Client: The site I'm interested in has a proline in a loop, just past a helix bearing a phenylalanine and several basic residues. The target is diaminopimelate epimerase from an FCB group bacterium, with this sequence: MQLKFFKMTGAGNDFIMFDNRSGKIKDPVDLARYVCDRHFGVGADGIILIEKSELADFKMVYFNSDGSFGGMCGNGGRCIAKLAYQLGLVDRKMKFEANGKIYKAEILDHENVRLWLPMPKFKKFNLPLKLGKRIYKAHFVDTGAPHLVLFTEDNDIEDIEQINVNQLGRKLRFHPYFENGTNVNFVSIIDKDTIRMRTYERGVEGETLACGTGSVASVITSVEVKGLKPLVKVKTTSGETLLVNYRNKGERGFVYLEGSAKIICEGKLTYHDK

My starting design, a 77-residue minibinder, is: MNEEEIKRIFQYMTPQEKEQFLYLQEYSAGMIAEIADPKSSEEEKKLARILLDKSLKTMNSLLIKNKKRMEEMEAKQ

Backbone model:
């Protein structure tokens, strides 16, 4: 069959997007493996389907390039919000369902999307994490995904740019304290409203250019442990600065992430549904 | 559970589960060595015992999960 697609990026995380409100895509797992291949397909980190929802304006269904279910991703969430708006499905303010939860998004301008994310379910600060004889001072935040946060200033790391993130991140990612593993975020505080961060992502098993939920976890930790202002600029390896607003006000608390979402190209591809 | 059974169960683990299991095996060996080292302080030994316990529990959880998976897959043959 012929499938209309959009290739999109959110801070260097790329997706092949499909409007599947008709339900004509029967095997998205196989489609993900086919289309995401960089040499035999279009090439992307995953696919995202727009589907019908009874609870919200639409449903986000996300698969990683290997066909595994991706759940919810902050970069992907911004991308689907922009696409839904571009297709005329929604107004600038919208709600969508993903992985059993409702998310709000707002189109701010041509490039930028605000995405409201769940408040953290669990936080534990000042964990001593032993690797050999060395003890790292780390913080844990569950934003719907497990995130470890380490401040360079608390761990004798002079320059965040010189960290071997793939090597040290991997050791912490598999640290026995975390039965199901964790994402690992290294954070250098630039000033009272700005941080630089680098992330080793569980599942990717390497450093990524930007991590939306990692940015949220890092900002939560920076505000709560280091006293930063609630509205924080996050300098990522992608070269994009994300914006996170974290307001810990009990039932009135919220967190949102702002960043870009861009349509790189669109086209049609041939797919043989088996 | 003996070594031969562990090797069989290991073959049913996903690639990420295999990597985790091997990493925790090495980590556990390191914690055992630290506990046995007379140069280790009592505070260091206490932390190492806690982490060893967590490591062994995670390894066992992987074995239990994949033993069940192995038995189900072998029953279909």
């Amino acid at each position: 069959m012929q499938l209309k697609f959009f290739k999109m990026t959110g801070a260097g995380n790329d997706f092949i997007m499909f409007d599947n409100r008709s339900g004509k895509i029967k095997d998205p797992v196989d489609l993900a493996r086919y289309v995401c291949d960089r040499h035999f397909g279009v090439g992307a980190d995953g696919i995202i389907l727009i589907e019908k929802s009874e609870l919200a304006d639409f449903k986000m269904v996300y698969f990683n390039s290997d066909g595994s279910f991706g759940g919810m991703c902050g970069n992907g969430g911004r991308c689907i919000a922009k696409l839904a708006y571009q297709l005329g499905l929604v107004d600038r303010k919208m709600k969508f369902e993903a992985n059993g939860k409702i998310y709000k998004a707002e189109i701010l301008d041509h490039e930028n999307v605000r995405l409201w994310l769940p408040m953290p379910k669990f936080k534990k600060f000042n964990l001593p994490l032993k690797l050999g004889k060395r003890i790292y001072k780390a913080h844990f935040v569950d934003t719907g995904a497990p995130h470890l946060v380490l401040f360079t200033e608390d761990n004798d790391i002079e320059d965040i740019e010189q960290i071997n993130v793939n090597q040290l991140g991997r050791k912490l990612r598999f640290h026995p304290y975390f039965e199901n593993g964790t994402n690992v975020n290294f954070v250098s505080i630039i000033d009272k409203d700005t941080i630089r961060m680098r992330t080793y992502e569980r599942g990717v098993e390497g450093e990524t250019l930007a991590c939306g939920t990692g940015s949220v976890a890092s900002v939560i930790t920076s505000v709560e442990v280091k006293g930063l202002k609630p509205l924080v600029k996050v300098k990522t390896t992608s070269g994009e600065t994300l914006l996170v607003n974290y307001r810990n006000k009990g039932e009135r608390g919220f967190v949102y992430l702002e960043g870009s979402a861009k349509i790189i190209c669109e086209g049609k591809l041939t797919y043989h549904d088996k | 559970m003996n070594e031969e059974e562990i090797k069989r169960i290991f073959q049913y683990m996903t690639p990420q589960e295999k990597e985790q299991f091997l990493y925790l095996q090495e980590y556990s060996a390191g914690m055992i060595a630290e506990i046995a080292d007379p140069k280790s302080s009592e505070e260091e030994k206490k932390l190492a015992r806690i982490l060893l316990d967590k490591s062994l529990k995670t390894m066992n959880s992987l074995l239990i999960k994949n033993k069940k998976r192995m038995e189900e897959m072998e029953a279909k043959q």

Consultant: That proline is the target's Pro176, and your binder faces the site with its second and third helices. Every structure and binding verdict here is a prediction from a modelled interface, not a measurement.

Client: The first round is Y27Q, in the binder's second helix. Is binding enhanced?

Consultant: No, it is predicted to be greatly diminished. The binder's Tyr27 rests against the target's Pro176 while hydrogen bonding to His175 and the backbone of Lys130. With glutamine, no reliable bound arrangement emerges. Glutamine can hydrogen bond too, but presumably lacks the reach and flat ring to do all these jobs. Tyr27 stays.

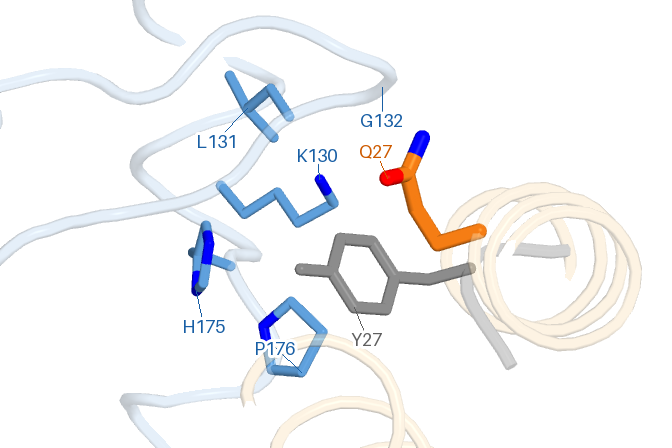
Y27Q near the target's Lys130, His175 and Pro176, with the old side chain gray, the new one orange and target residues blue. The close-ups each come from a single predicted structure, whose polar contacts are dashed; the text goes by what most predictions agree on, which may be fewer bonds.

Client: If the design acquires K54M, in the third helix, which way does binding move?

Consultant: Upward, the predictions say. Methionine lies against the target's Pro176 and Tyr177, just as lysine does, though the binder's Leu51 loses touch with His175. With the same partners, the likely advantage is an uncharged, greasy chain that suits those rings better. This becomes the working design, the best so far and the base for the next swap.

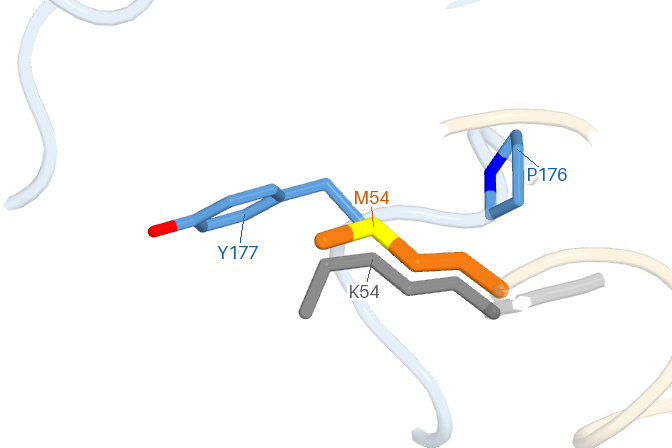
K54M beside the target's Pro176 and Tyr177.

Client: Would T58I, a turn further along, make it lose grip?

Consultant: No, its predicted grip tightens. The binder's Thr58 only grazes the target's Pro176 and Glu179, whereas isoleucine settles against both. Trading a hydroxyl for a longer hydrocarbon branch seems to fill a gap. Ile58 is carried forward.

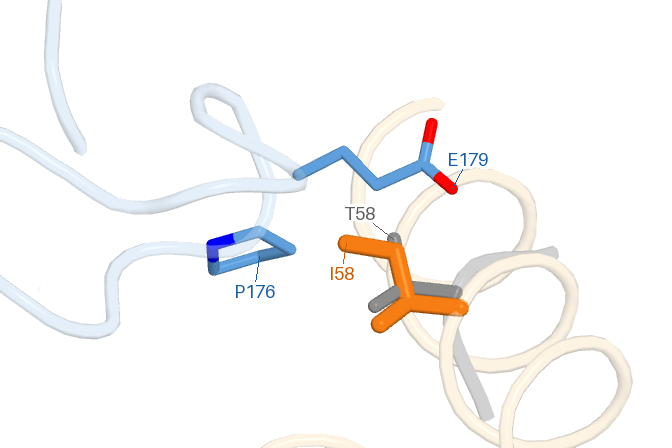
T58I beside the target's Pro176 and Glu179.

Client: How does E34K stack up against the working design?

Consultant: Far behind it in predicted binding. Glu34, in the binder's second helix, forms a salt bridge with the target's Lys130, and the lysine variant has no dependable docked position. Turning an attraction into a meeting of positive charges is the probable cause. Glu34 remains.

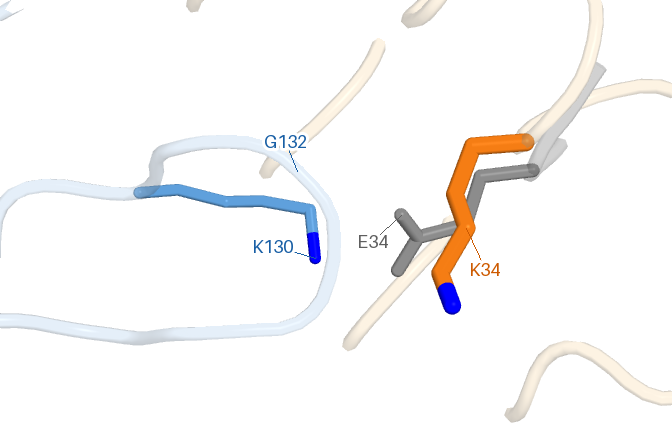
E34K near the target's Lys130 and Gly132.

Client: Next, Q16T and Q20R together in the second helix. Is that variant worse at binding?

Consultant: No, it is predicted to be better. At binder position 16, glutamine's hydrogen bond to the target's Arg173 gives way to threonine lying against Phe174. At position 20, arginine keeps glutamine's contact with Phe174 and its bond to the Glu179 backbone, and adds bonds to the backbones of Phe174, His175 and Phe178. Its forked guanidinium group is well suited to gathering backbone carbonyls. This round can't divide the credit, and both swaps join the working design.

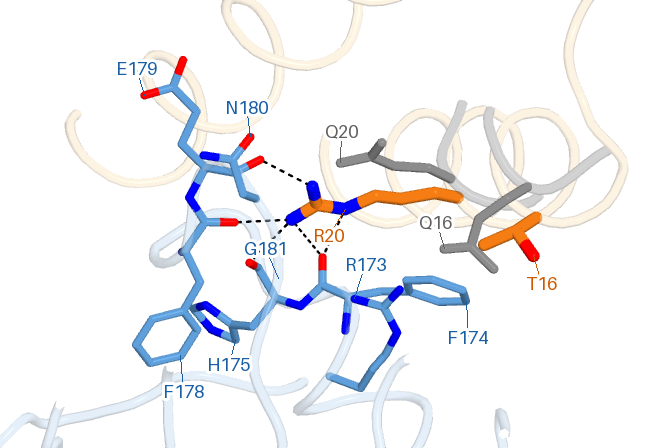
Q16T and Q20R with the target's Arg173, Phe174, His175, Phe178 and Glu179.

Client: Does S55D, in the third helix, enhance binding?

Consultant: No, predicted binding is sharply diminished. The binder's small Ser55 sits against the target's Pro176, and with aspartate the complex can't be placed with confidence. A proline ring offers nothing to offset a charge, so a larger, acidic side chain probably fits poorly there. Serine stays.

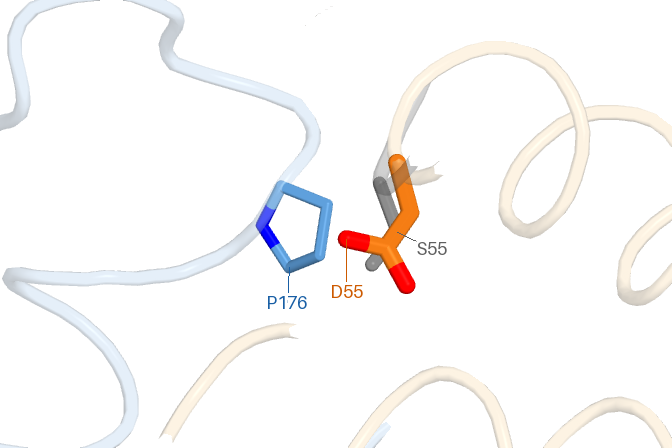
S55D beside the target's Pro176.

Client: Suppose the working design takes on Y23L and Y27D. Where does binding go?

Consultant: Most likely steeply downward. The binder's Tyr23 lies against the target's Lys171 and Phe174 and hydrogen bonds to the Lys171 backbone; leucine keeps only Phe174. Asp27 makes no lasting contact, forfeiting tyrosine's hold on Lys130, His175 and Pro176. The binder's Met31, Ser55 and Ile58 also slip off Lys130, Pro176 and Glu179, respectively. Given Y27Q, losing Tyr27 might be explanation enough, but the cost of Y23L alone is unknown. Both tyrosines are retained.

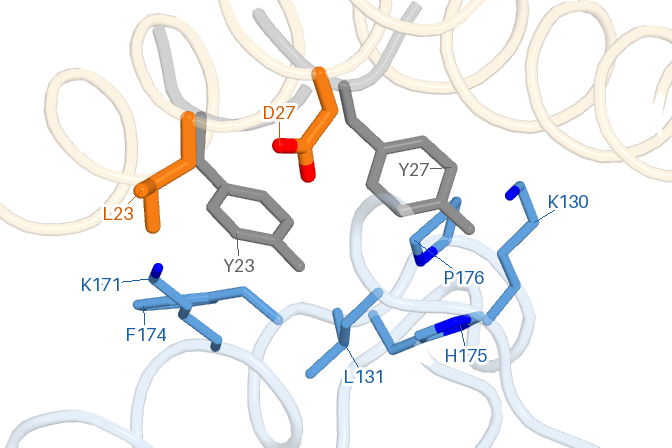
Y23L and Y27D with the target's Lys130, Lys171, Phe174, His175 and Pro176.

Client: Would a variant with L24F and L51E lose its hold?

Consultant: Yes, its modelled hold loosens greatly, and it docks differently. In the working design, Leu24 of the second helix touches the target's Pro176, and Leu51 of the third touches Lys130. In the new arrangement, Phe24 meets Tyr177, while Glu51 lies against Lys124 and Leu127, forming a salt bridge with Lys124 and a hydrogen bond with Tyr177. Those new contacts apparently don't make up for the original fit. Either swap could be responsible, and neither is kept.

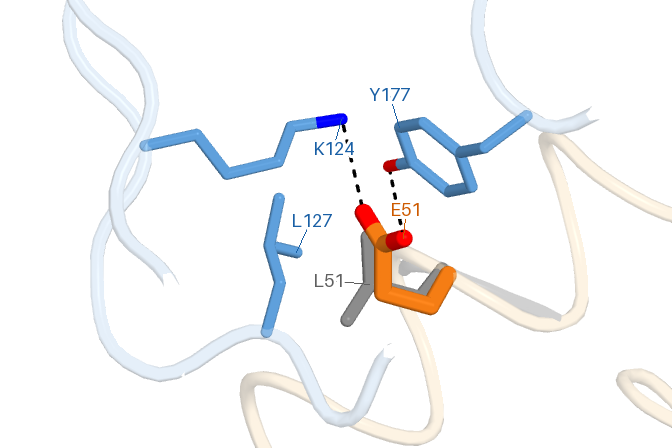
L51E with the target's Lys124, Leu127 and Tyr177, the old binder laid onto the new pose.

Client: How does M31Y, in the second helix, compare with the working design?

Consultant: It is predicted to fall well behind. Methionine lies along the target's Lys130, whereas tyrosine bonds to that residue's backbone and touches Pro176. The binder's Tyr27 gains contacts with Leu131 and the Lys171 backbone, and Glu34 presses against Lys130. However, the binder's Arg20 loses its bonds to the Phe174 and His175 backbones, and Tyr23 loses its bond to Lys171. My inference is that the bulky ring shifts the helix, at a price further along. Met31 stays.

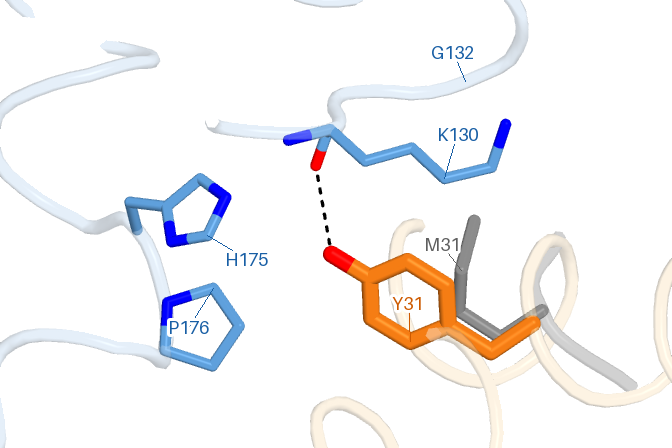
M31Y near the target's Lys130, His175 and Pro176.

Client: Is R20K a worse binder than the working design?

Consultant: Yes, it is computed to be worse. Lysine still touches the target's Phe174 and bonds to the Glu179 backbone, but drops the bonds to Phe174, His175 and Phe178. Since the charge is unchanged, arginine's spread of hydrogen bond donors appears to be what counts. Arg20 is retained.

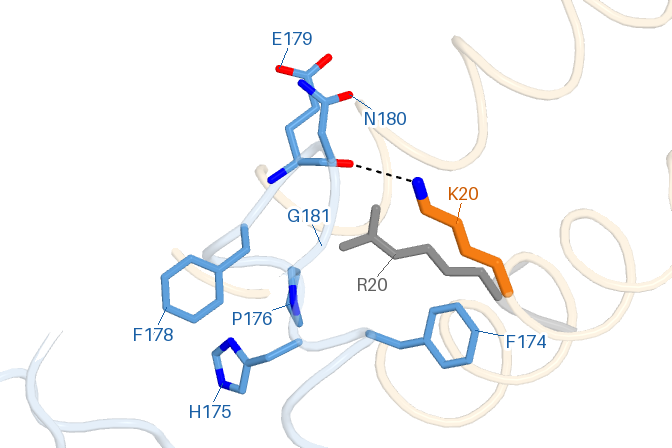
R20K with the target's Phe174, His175, Phe178 and Glu179.

Client: Is binding enhanced by I58K?

Consultant: No, it is expected to be diminished. Lysine stays against the target's Glu179 and forms a salt bridge with it, and the binder's Tyr23 picks up His175, but position 58 no longer touches Pro176. As with threonine, the missing piece seems to be snug contact with the proline, and an exposed salt bridge may be a poor substitute. Ile58 stays.

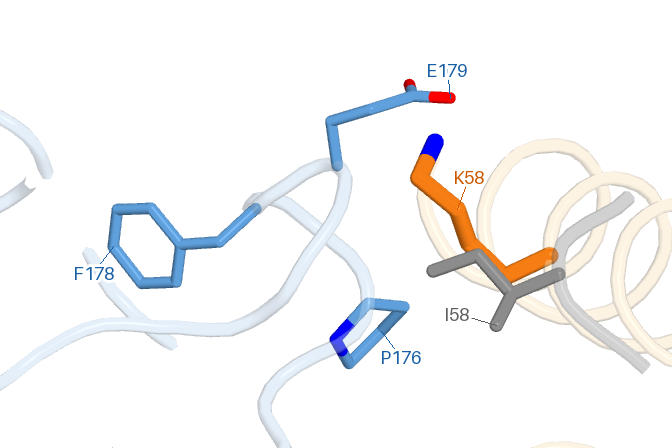
I58K near the target's Pro176 and Glu179.

Client: With E19V and R20K together, which direction does binding take?

Consultant: Downward, most likely. The binder's Glu19 lies against the target's Arg170 and Phe174 and forms a salt bridge with Arg170; valine keeps only Phe174. Lys20 gives up the same backbone bonds as before. Because R20K is predicted to weaken binding by itself, the drop can't be pinned on valine. Neither swap is adopted.

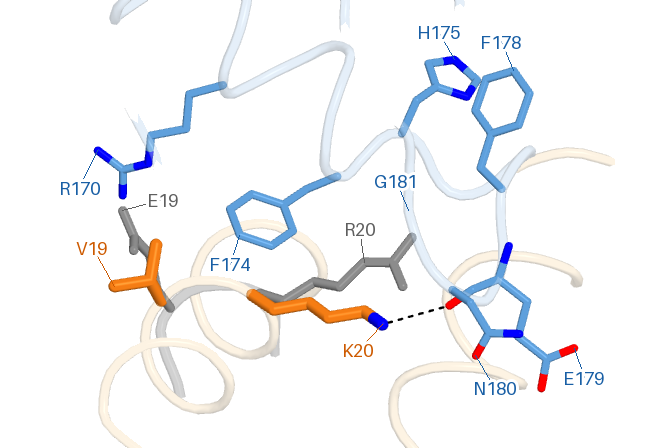
E19V and R20K with the target's Arg170, Phe174, His175, Phe178 and Glu179.

Client: Would E19D cost it any grip?

Consultant: No, the modelled grip tightens. Aspartate preserves the salt bridge with the target's Arg170 and the contact with Phe174, although it no longer nestles against Arg170, and the binder's Tyr23 loses its bond to the Lys171 backbone. The contacts don't explain the gain; perhaps a shorter acid gives up less flexibility on pairing. Asp19 enters the working design.

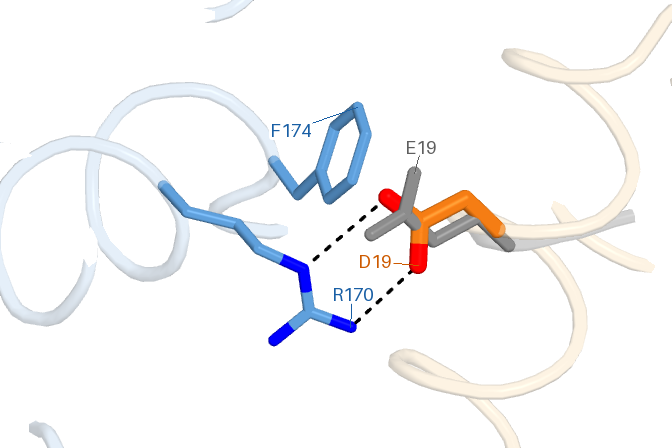
E19D beside the target's Arg170 and Phe174.

Client: Where does a variant with T16Q and I58T stand against the working design?

Consultant: Far behind, according to the predictions. Both swaps restore starting residues. The binder's Thr16 now touches the target's Phe174 and Glu205, while glutamine keeps only Glu205. Thr58 again merely brushes Pro176 and Glu179. The binder's Tyr23 regains its bond to Lys171, without rescuing the variant. The earlier T58I result suggests position 58 contributes, but position 16's share is unresolved. Both swaps are dropped.

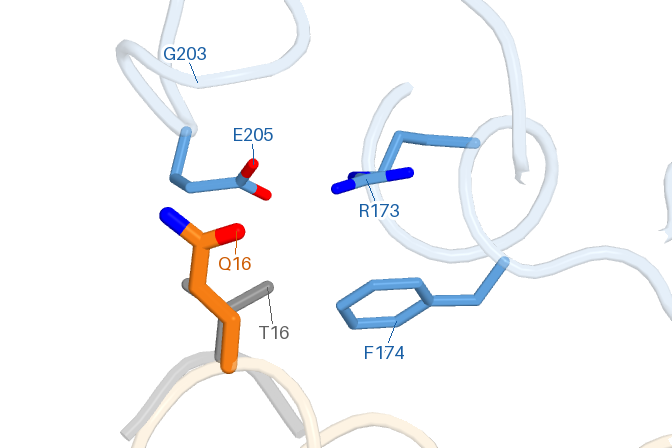
T16Q near the target's Arg173, Phe174 and Glu205.

Client: So which design is best overall?

Consultant: The one carrying Q16T, E19D, Q20R, K54M and T58I. Its interface is confidently modelled, and it is predicted to bind far better than the starting design. Its sequence is: MNEEEIKRIFQYMTPTEKDRFLYLQEYSAGMIAEIADPKSSEEEKKLARILLDMSLKIMNSLLIKNKKRMEEMEAKQ

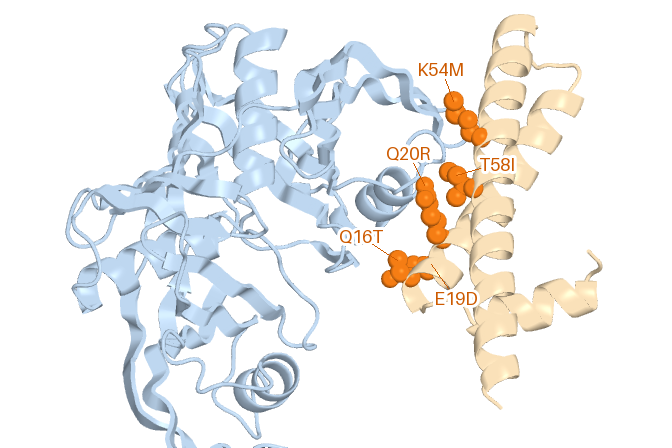
The whole final complex, with the target pale blue, the binder pale orange and side chains that differ from the start as orange spheres.

Client: What does this target want from a binder?

Consultant: The predictions favor close, uncharged packing around the target's Pro176: hydrophobic residues at binder positions 54 and 58, a small serine at 55, and a tyrosine at 27 that also hydrogen bonds to His175 and the Lys130 backbone. They favor arginine at 20 for the target's backbone from Phe174 to Glu179, and acids facing its basic residues, with Asp19 at Arg170 and Glu34 at Lys130.

In the best model, the binder's Thr16 and Tyr23 help cover Phe174, Leu24 touches Pro176, and Met31, Leu47 and Leu51 flank Lys130. Of those, only position 31 is varied on its own.

The predictions argue against charges beside the proline at 54, 55 or 58, a positive residue at 34, a bulky ring at 31, and giving up Tyr27 or Arg20. They also suggest that a new salt bridge or hydrogen bond is a poor bargain when it displaces the contacts already holding this loop.